Fitting a Minibinder to the Surface of SsrA-Binding Protein

A surface that mixes nonpolar side chains, charges and exposed backbone asks several things of a binder at once. The nonpolar groups need covering, while every polar group that loses its water needs a new partner. This site on the SsrA-binding protein of Synechococcus sp. poses that problem across strands, loops and parts of helices, and the binder is a helical protein of 69 residues.

Target sequence: MAVDPNVKTLVDNRRARFEYDILETYEAGIQLTGTEVKSIRAGKANLQDAFALFRDGEAWLHNLHISPHDTASKVFNHDPTRRRKLLLHRREIDRLRGLVEQKGLTVVPLKLVLNRGWIKAHLGVARGKKLHDKRQAIKERQTQREIQRELKER

Starting binder sequence: DAEEVMHALQMNDDYPEGIQKALEYFNENGFDMEEVEELLEEFSEAVESGDSSQMYEVLERLVEIIEAR

In silico complex, binder last:
Amino acid sequence: MAVDPNVKTLVDNRRARFEYDILETYEAGIQLTGTEVKSIRAGKANLQDAFALFRDGEAWLHNLHISPHDTASKVFNHDPTRRRKLLLHRREIDRLRGLVEQKGLTVVPLKLVLNRGWIKAHLGVARGKKLHDKRQAIKERQTQREIQRELKER
Amino acid sequence: DAEEVMHALQMNDDYPEGIQKALEYFNENGFDMEEVEELLEEFSEAVESGDSSQMYEVLERLVEIIEAR
């Protein structure tokens, strides 16, 4: 039946797992339009640049690209990159807001799934490997310069 | 079916039709309509006020009702 507890992945953000250390995960609903639901079920969404922000006590998913539905007219179709309200428990909104405000963390969608009859996002509290990797890369470049200098002196 | 009802309630552009579809589904399948109507009234109020946490709680409760059958 439509509320079967089996989780079906509709869209995956595979790049996020390479770019971030995922510290915590949360499951959230999303307010969508009819054309957005159809596009997501067809796998026509891109999560790679998406992130959550917190404003006025609510959580919003930004930069989620959901492709226009092929058969809907432009008038009835959605704006592909509009922000979308996330559905979370109050305590989860408060916790996530605190995390992103204080620790240089971000909240990103890891995947969109069909779970228990409706579309949900799996969110990850993410620490950017890019900043950490840049610091490590800078240190490695400095170390390599020192090694190369020593080799030249020999 | 229940998936269509949950999608319809998740859709903000067809919100009143989503409520109607939910009422029809729960009534046709013999659920306790007093509780369902109260939940959908709460959902309507949450949508109008922008209270996403209340919306989520109602949706979770509706799924629990369906799964308890």
């Amino acid at each position: 039946m439509a509320v079967d507890p089996n989780v079906k992945t509709l869209v995956d953000n595979r790049r996020a797992r390479f770019e971030y250390d995922i510290l915590e995960t949360y499951e959230a609903g999303i307010q969508l339009t009819g054309t957005e639901v159809k596009s997501i079920r067809a796998g026509k969404a891109n999560l790679q640049d998406a992130f959550a922000l917190f404003r006025d006590g609510e959580a919003w998913l930004h930069n989620l690209h959901i492709s226009p539905h092929d058969t809907a007219s432009k008038v009835f179709n959605h704006d592909p990159t509009r922000r979308r309200k996330l559905l979370l428990h109050r305590r989860e909104i408060d916790r996530l807001r605190g995390l992103v405000e204080q620790k240089g963390l971000t909240v990103v969608p890891l995947k969109l799934v069909l779970n228990r009859g409706w579309i949900k996002a799996h969110l990850g509290v993410a620490r950017g490997k890019k900043l950490h990797d840049k610091r490590q890369a800078i240190k490695e470049r400095q170390t390599q310069r020192e090694i190369q200098r020593e080799l030249k002196e020999r | 079916d229940a998936e269509e009802v949950m999608h319809a309630l998740q859709m903000n552009d067809d919100y009143p039709e989503g409520i109607q579809k939910a009422l029809e589904y729960f009534n046709e399948n013999g659920f306790d309509m007093e509780e369902v109507e109260e939940l959908l009234e709460e959902f309507s109020e949450a949508v109008e006020s922008g209270d996403s946490s209340q919306m989520y709680e109602v949706l979770e409760r509706l799924v629990e009702i369906i799964e308890a059958r």

All structures and effects on binding described here come from computation, not experiment. Each variant is built from and compared with the current lead, initially the starting design. Substitutions are always in the binder.

The first variant combines Met6→Leu with Val63→Phe, and predicted binding is greatly reduced. Leu6 still touches target Trp118 but loses methionine's contact with Gly117, while Phe63 lies against target Arg116 as valine did. Binder His7 also gives up target Arg41, Trp118 and Ile119, bonding instead to the Gly117 backbone. Branched leucine may seat the first helix differently, although either substitution could be responsible.

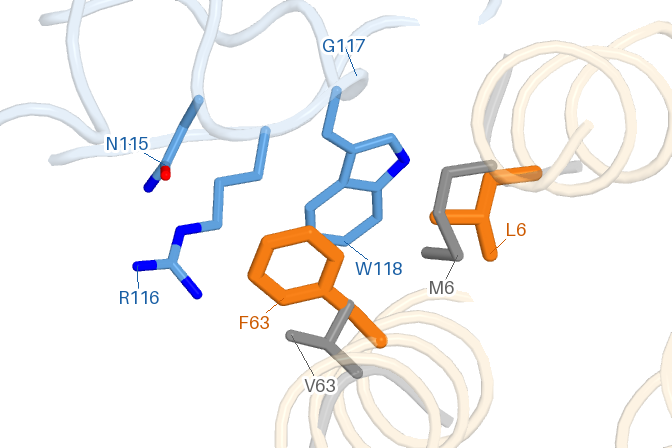
Met6→Leu and Val63→Phe, with old side chains in gray, new ones in orange, and target residues including Arg116, Gly117 and Trp118 in blue. Only one of the repeated predictions is pictured each time, with dashes for its possible hydrogen bonds; a bond that most other predictions lack is treated as absent in the text.

His7→Glu with Asp13→Glu is predicted to be neutral, and the lead stays. Glu7 replaces a hydrogen bond to target Arg41 with a salt bridge, but no longer reaches target Trp118 or Ile119, and binder Glu3 loses its own bridge to that arginine. Glu13 repeats aspartate's contacts with target Thr33 and Gly34. The gains and losses plausibly cancel.

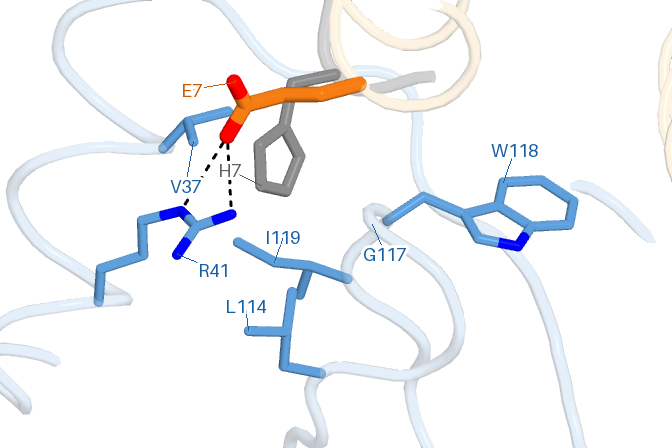
His7→Glu beside target Val37, Arg41, Trp118 and Ile119.

Asn12→Ala with Ser52→Gly is computed to be favorable. Ala12 retains the contact with target Gln31 and the hydrogen bond to target Leu32, which joins two backbones and needs no particular side chain. Gly52 gives up serine's contacts with target Lys85, Leu86 and Leu87, and now bonds to target Glu58 through its backbone. Binder Ser53 gains a hydrogen bond to the target Leu88 backbone, so a smaller neighbor may let the fourth helix settle better. Both substitutions enter the lead, their separate effects unknown.

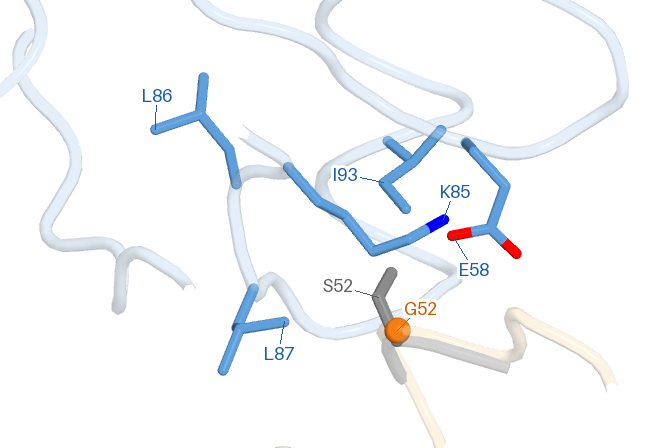
Ser52→Gly near target Glu58, Lys85, Leu86 and Leu87.

With Tyr15→Leu and Val63→Ala, predicted binding is improved. Neither residue at binder position 15 makes a lasting contact with the target, and Ala63 only grazes target Arg116, against which valine rested. Binder Tyr56 gains a hydrogen bond to target Glu27, but binder Glu60 approaches that same negative charge and loses its bond to target His89. These contacts do not readily explain the gain. Both substitutions are carried forward.

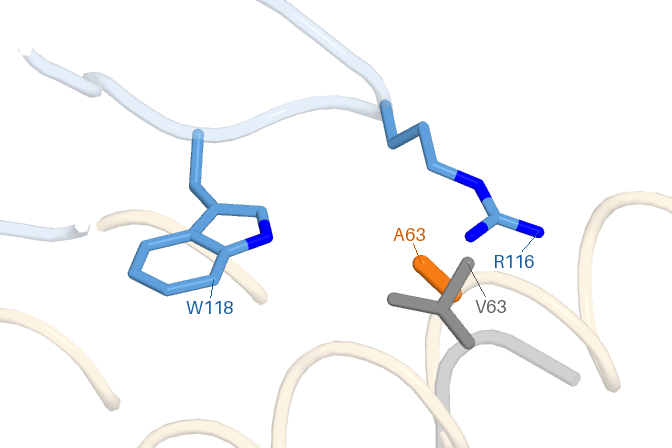
Val63→Ala next to target Arg116 and Trp118.

Combining His7→Tyr with Met11→Glu leaves predicted binding essentially unchanged. Tyr7 keeps target Val37 and Ile119 and adds Leu114, but leaves Trp118 and rests on Arg41 without histidine's hydrogen bond. Glu11 touches target Gly34 and Val37 as methionine did, and also Thr33. One set of contacts seems to replace another of similar worth, and neither substitution is kept.

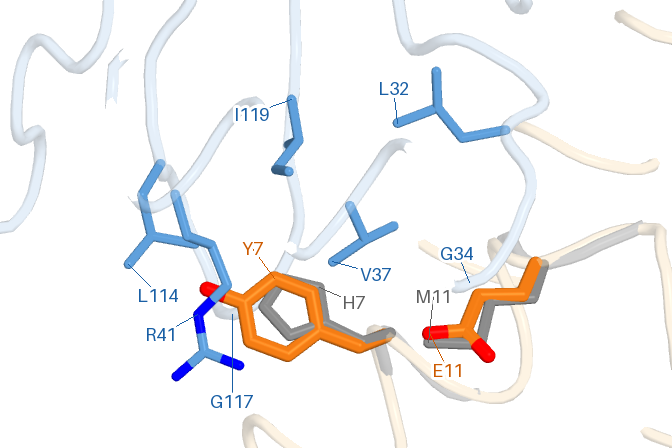
His7→Tyr and Met11→Glu with target Gly34, Val37, Arg41, Leu114 and Ile119.

The pair His7→Leu and Glu64→Asp is favored by the calculation. Like histidine, Leu7 contacts target Val37, Trp118 and Ile119, and it lies against target Arg41 instead of hydrogen bonding to it. Asp64 preserves the salt bridge to target Arg116. Leucine probably suits this largely nonpolar patch because it has no polar atoms to strip of water, though the shorter acid may also contribute. This variant becomes the current lead.

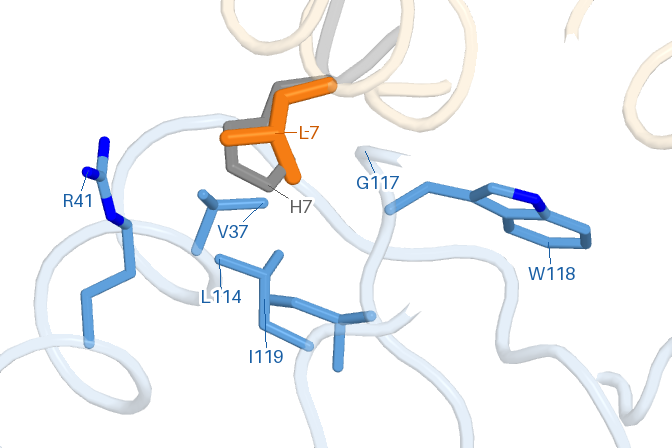
His7→Leu among target Val37, Arg41, Trp118 and Ile119.

Gln10→His with Glu60→Ile is predicted to be severely damaging. The binder can no longer be placed reliably, so only the old contacts offer clues. Gln10 hydrogen bonds to the backbone of target Ile30 and Ile119, an arrangement that a rigid histidine ring may not reproduce. Glu60 pairs with target Arg116 and Lys120 and hydrogen bonds to Trp118, none of which an isoleucine side chain can do. Either loss could matter.

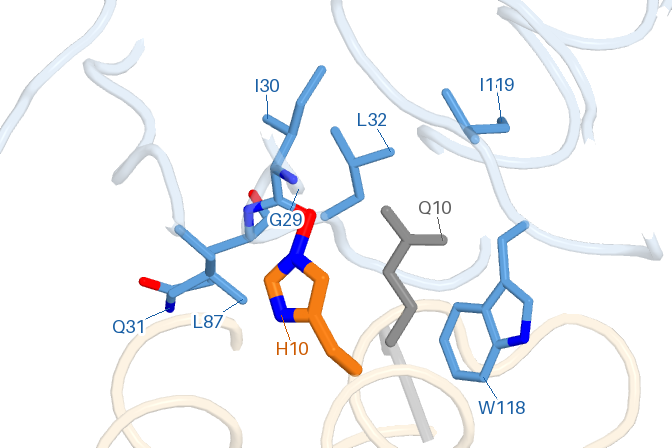
Gln10→His with target Ile30, Leu32, Trp118 and Ile119.

The calculation assesses Met6→Asn with Glu57→His as strongly unfavorable. Asn6 stays against target Gly117 and Trp118 and even adds a hydrogen bond to the target Arg116 backbone. His57 loses glutamate's marginal contact with target His89. Elsewhere, binder Leu7 parts from target Val37 and binder Tyr56 loses its bond to target Glu27. One added hydrogen bond may be poor compensation for methionine's nonpolar surface.

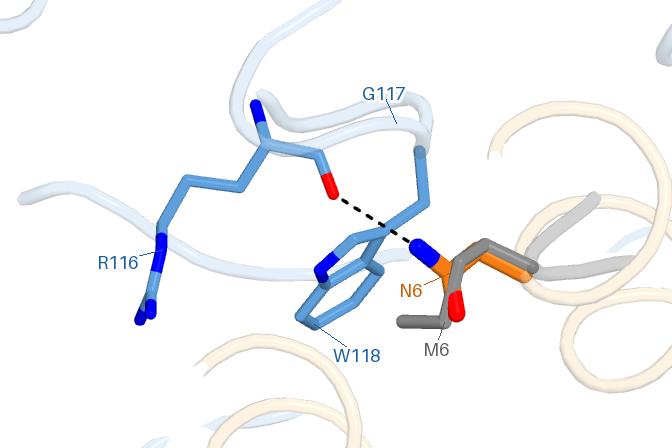
Met6→Asn beside target Arg116, Gly117 and Trp118.

For Glu3→Tyr with Gly50→Arg, predicted binding is reduced. Tyr3 hydrogen bonds to target Asp4 but forfeits the salt bridge to target Arg41 and the contact with Leu114. Binder Glu4 takes over the bridge, while binder Leu7 loses target Trp118. Arg50 merely keeps glycine's backbone bond to target Lys85. The cost may lie in rearranging the first helix or in placing arginine near a lysine.

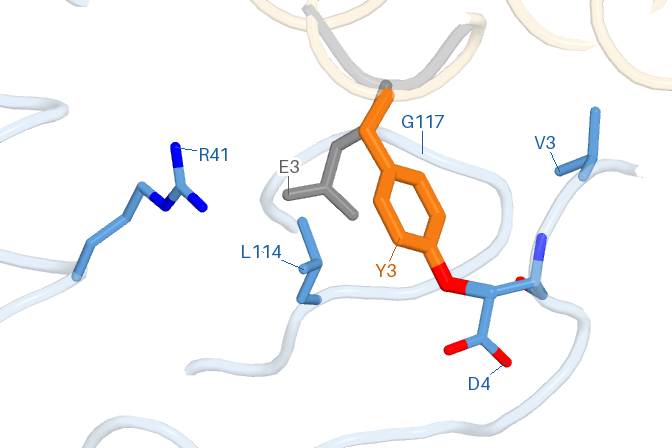
Glu3→Tyr near target Asp4, Arg41, Leu114 and Gly117.

Gly52→Tyr together with Glu67→Gln is predicted to be highly deleterious. Tyr52 trades the backbone bond to target Glu58 for contacts with target Lys85 and Leu87, and Gln67 holds target Arg116 by a hydrogen bond in place of a salt bridge. Backbone bonds from binder Gln10 to target Leu32 and from binder Gly50 to target Lys85 disappear. The bulky ring may displace the binder, although the lost charge could also count.

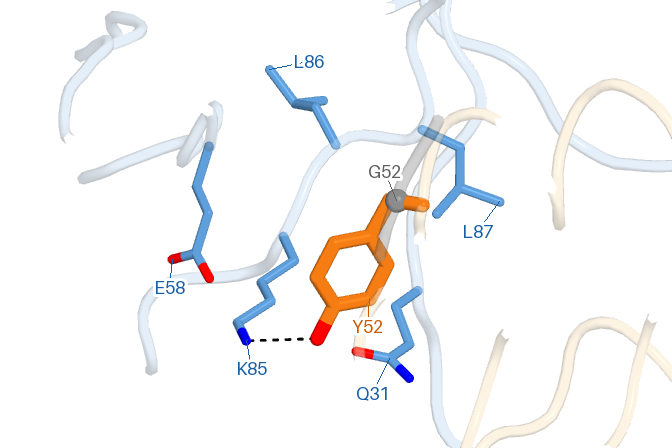
Gly52→Tyr with target Glu58, Lys85 and Leu87.

The variant carrying Gln10→Phe and Glu67→Asp is strongly disfavored by the calculation. No dependable bound arrangement emerges. Aspartate retains the charge that paired with target Arg116, though with less reach, whereas phenylalanine cannot replace the hydrogen bonds of glutamine's amide. Since both replacements of Gln10 leave the placement uncertain, that position is the likelier cause.

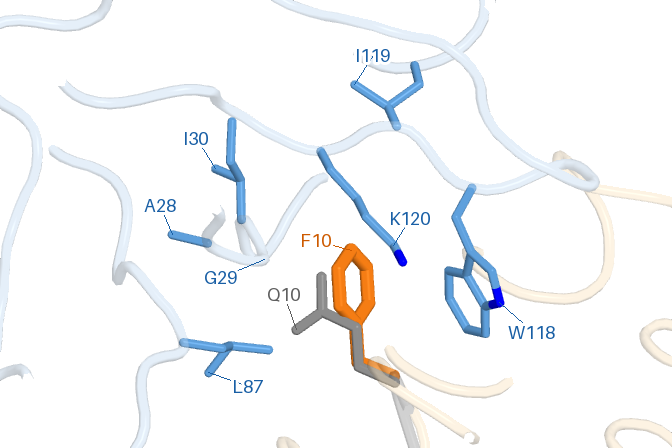
Gln10→Phe, with the old binder laid onto the new pose, near target Ile30, Trp118 and Ile119.

Glu3→Tyr, now paired with Leu7→Gln, is computed to be unfavorable. Tyr3 touches target Arg116 and Gly117 and again lacks the bridge to Arg41. Gln7 keeps target Val37 and forms a backbone bond with Gly117, but loses leucine's contacts with target Arg41, Trp118 and Ile119. Poorer nonpolar coverage is a plausible cost, yet the tyrosine shared with the earlier variant might suffice.

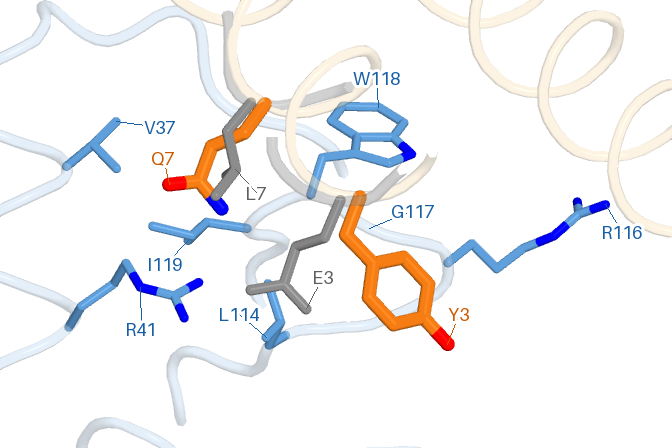
Leu7→Gln and Glu3→Tyr with target Val37, Arg41, Gly117 and Trp118.

When Ser53→Ile accompanies Glu57→Gly, predicted binding is reduced. Ile53 touches target Arg90 and Ile93 but lacks serine's hydrogen bond to the Arg90 backbone, and binder Asp51 loses its salt bridge to that arginine. Gly57 gives up only a glancing contact with target His89, though glycine can destabilize a helix. The added nonpolar contact apparently fails to repay these costs.

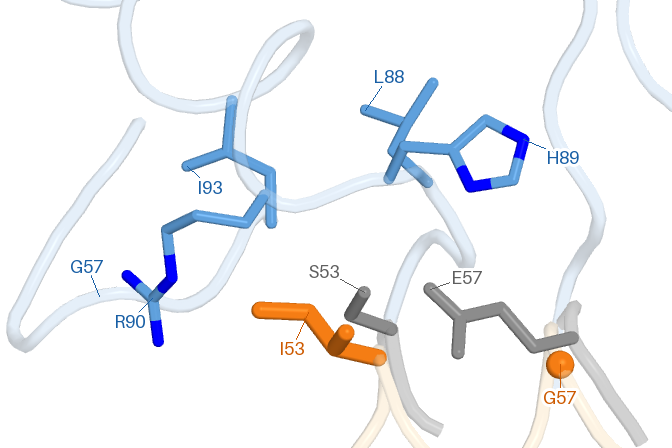
Ser53→Ile and Glu57→Gly near target His89, Arg90 and Ile93.

Met6→Ser with Ala63→Glu is predicted to be very damaging. Glu63 stays against target Arg116 and adds a hydrogen bond to target Trp118 and a salt bridge to Lys120. Ser6 still touches target Gly117 and Trp118, but offers much less nonpolar surface, and binder Glu3 loses target Arg41 and Gly117. Removing methionine may outweigh the new bonds, or Glu63 may crowd the binder's neighboring acids.

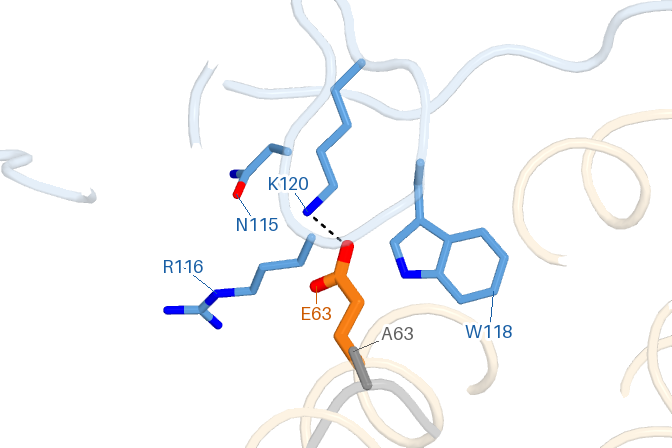
Ala63→Glu beside target Arg116, Trp118 and Lys120.

The best design is therefore the lead carrying His7→Leu, Asn12→Ala, Tyr15→Leu, Ser52→Gly, Val63→Ala and Glu64→Asp. Its predicted binding is greatly improved over the start, and its interface is modelled with confidence.

Final binder sequence: DAEEVMLALQMADDLPEGIQKALEYFNENGFDMEEVEELLEEFSEAVESGDGSQMYEVLERLADIIEAR

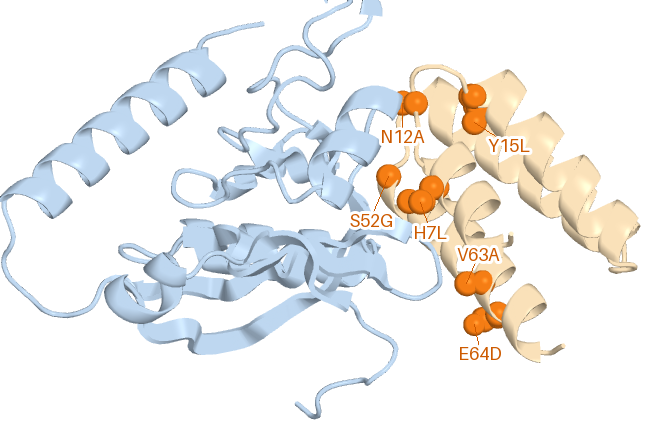
The final complex, with the target in pale blue, the binder in pale orange, and side chains that differ from the start as orange spheres.

The predictions favor a binder that covers the target's nonpolar patch around Val37, Trp118 and Ile119 while satisfying nearby backbone groups. On the binder's first helix, this means flexible, nonpolar methionine at position 6, leucine at the more tolerant position 7, and the amide of Gln10, with Glu3 facing target Arg41. On its fourth helix, they favor small residues at positions 52 and 63, a hydrogen-bonding serine at 53, and acids at 60, 64 and 67 around target Arg116. Binder Met55, Tyr56 and Leu59 together cover target Leu87 and Trp118, but remain untested.

Because substitutions come in pairs, each preference is an inference. The calculations argue most consistently against replacing Met6 or Gln10, and also against tyrosine at binder position 3 or 52 and isoleucine at 53. On this surface, new contacts often fail to improve predicted binding when they come at the expense of backbone hydrogen bonds or nonpolar coverage.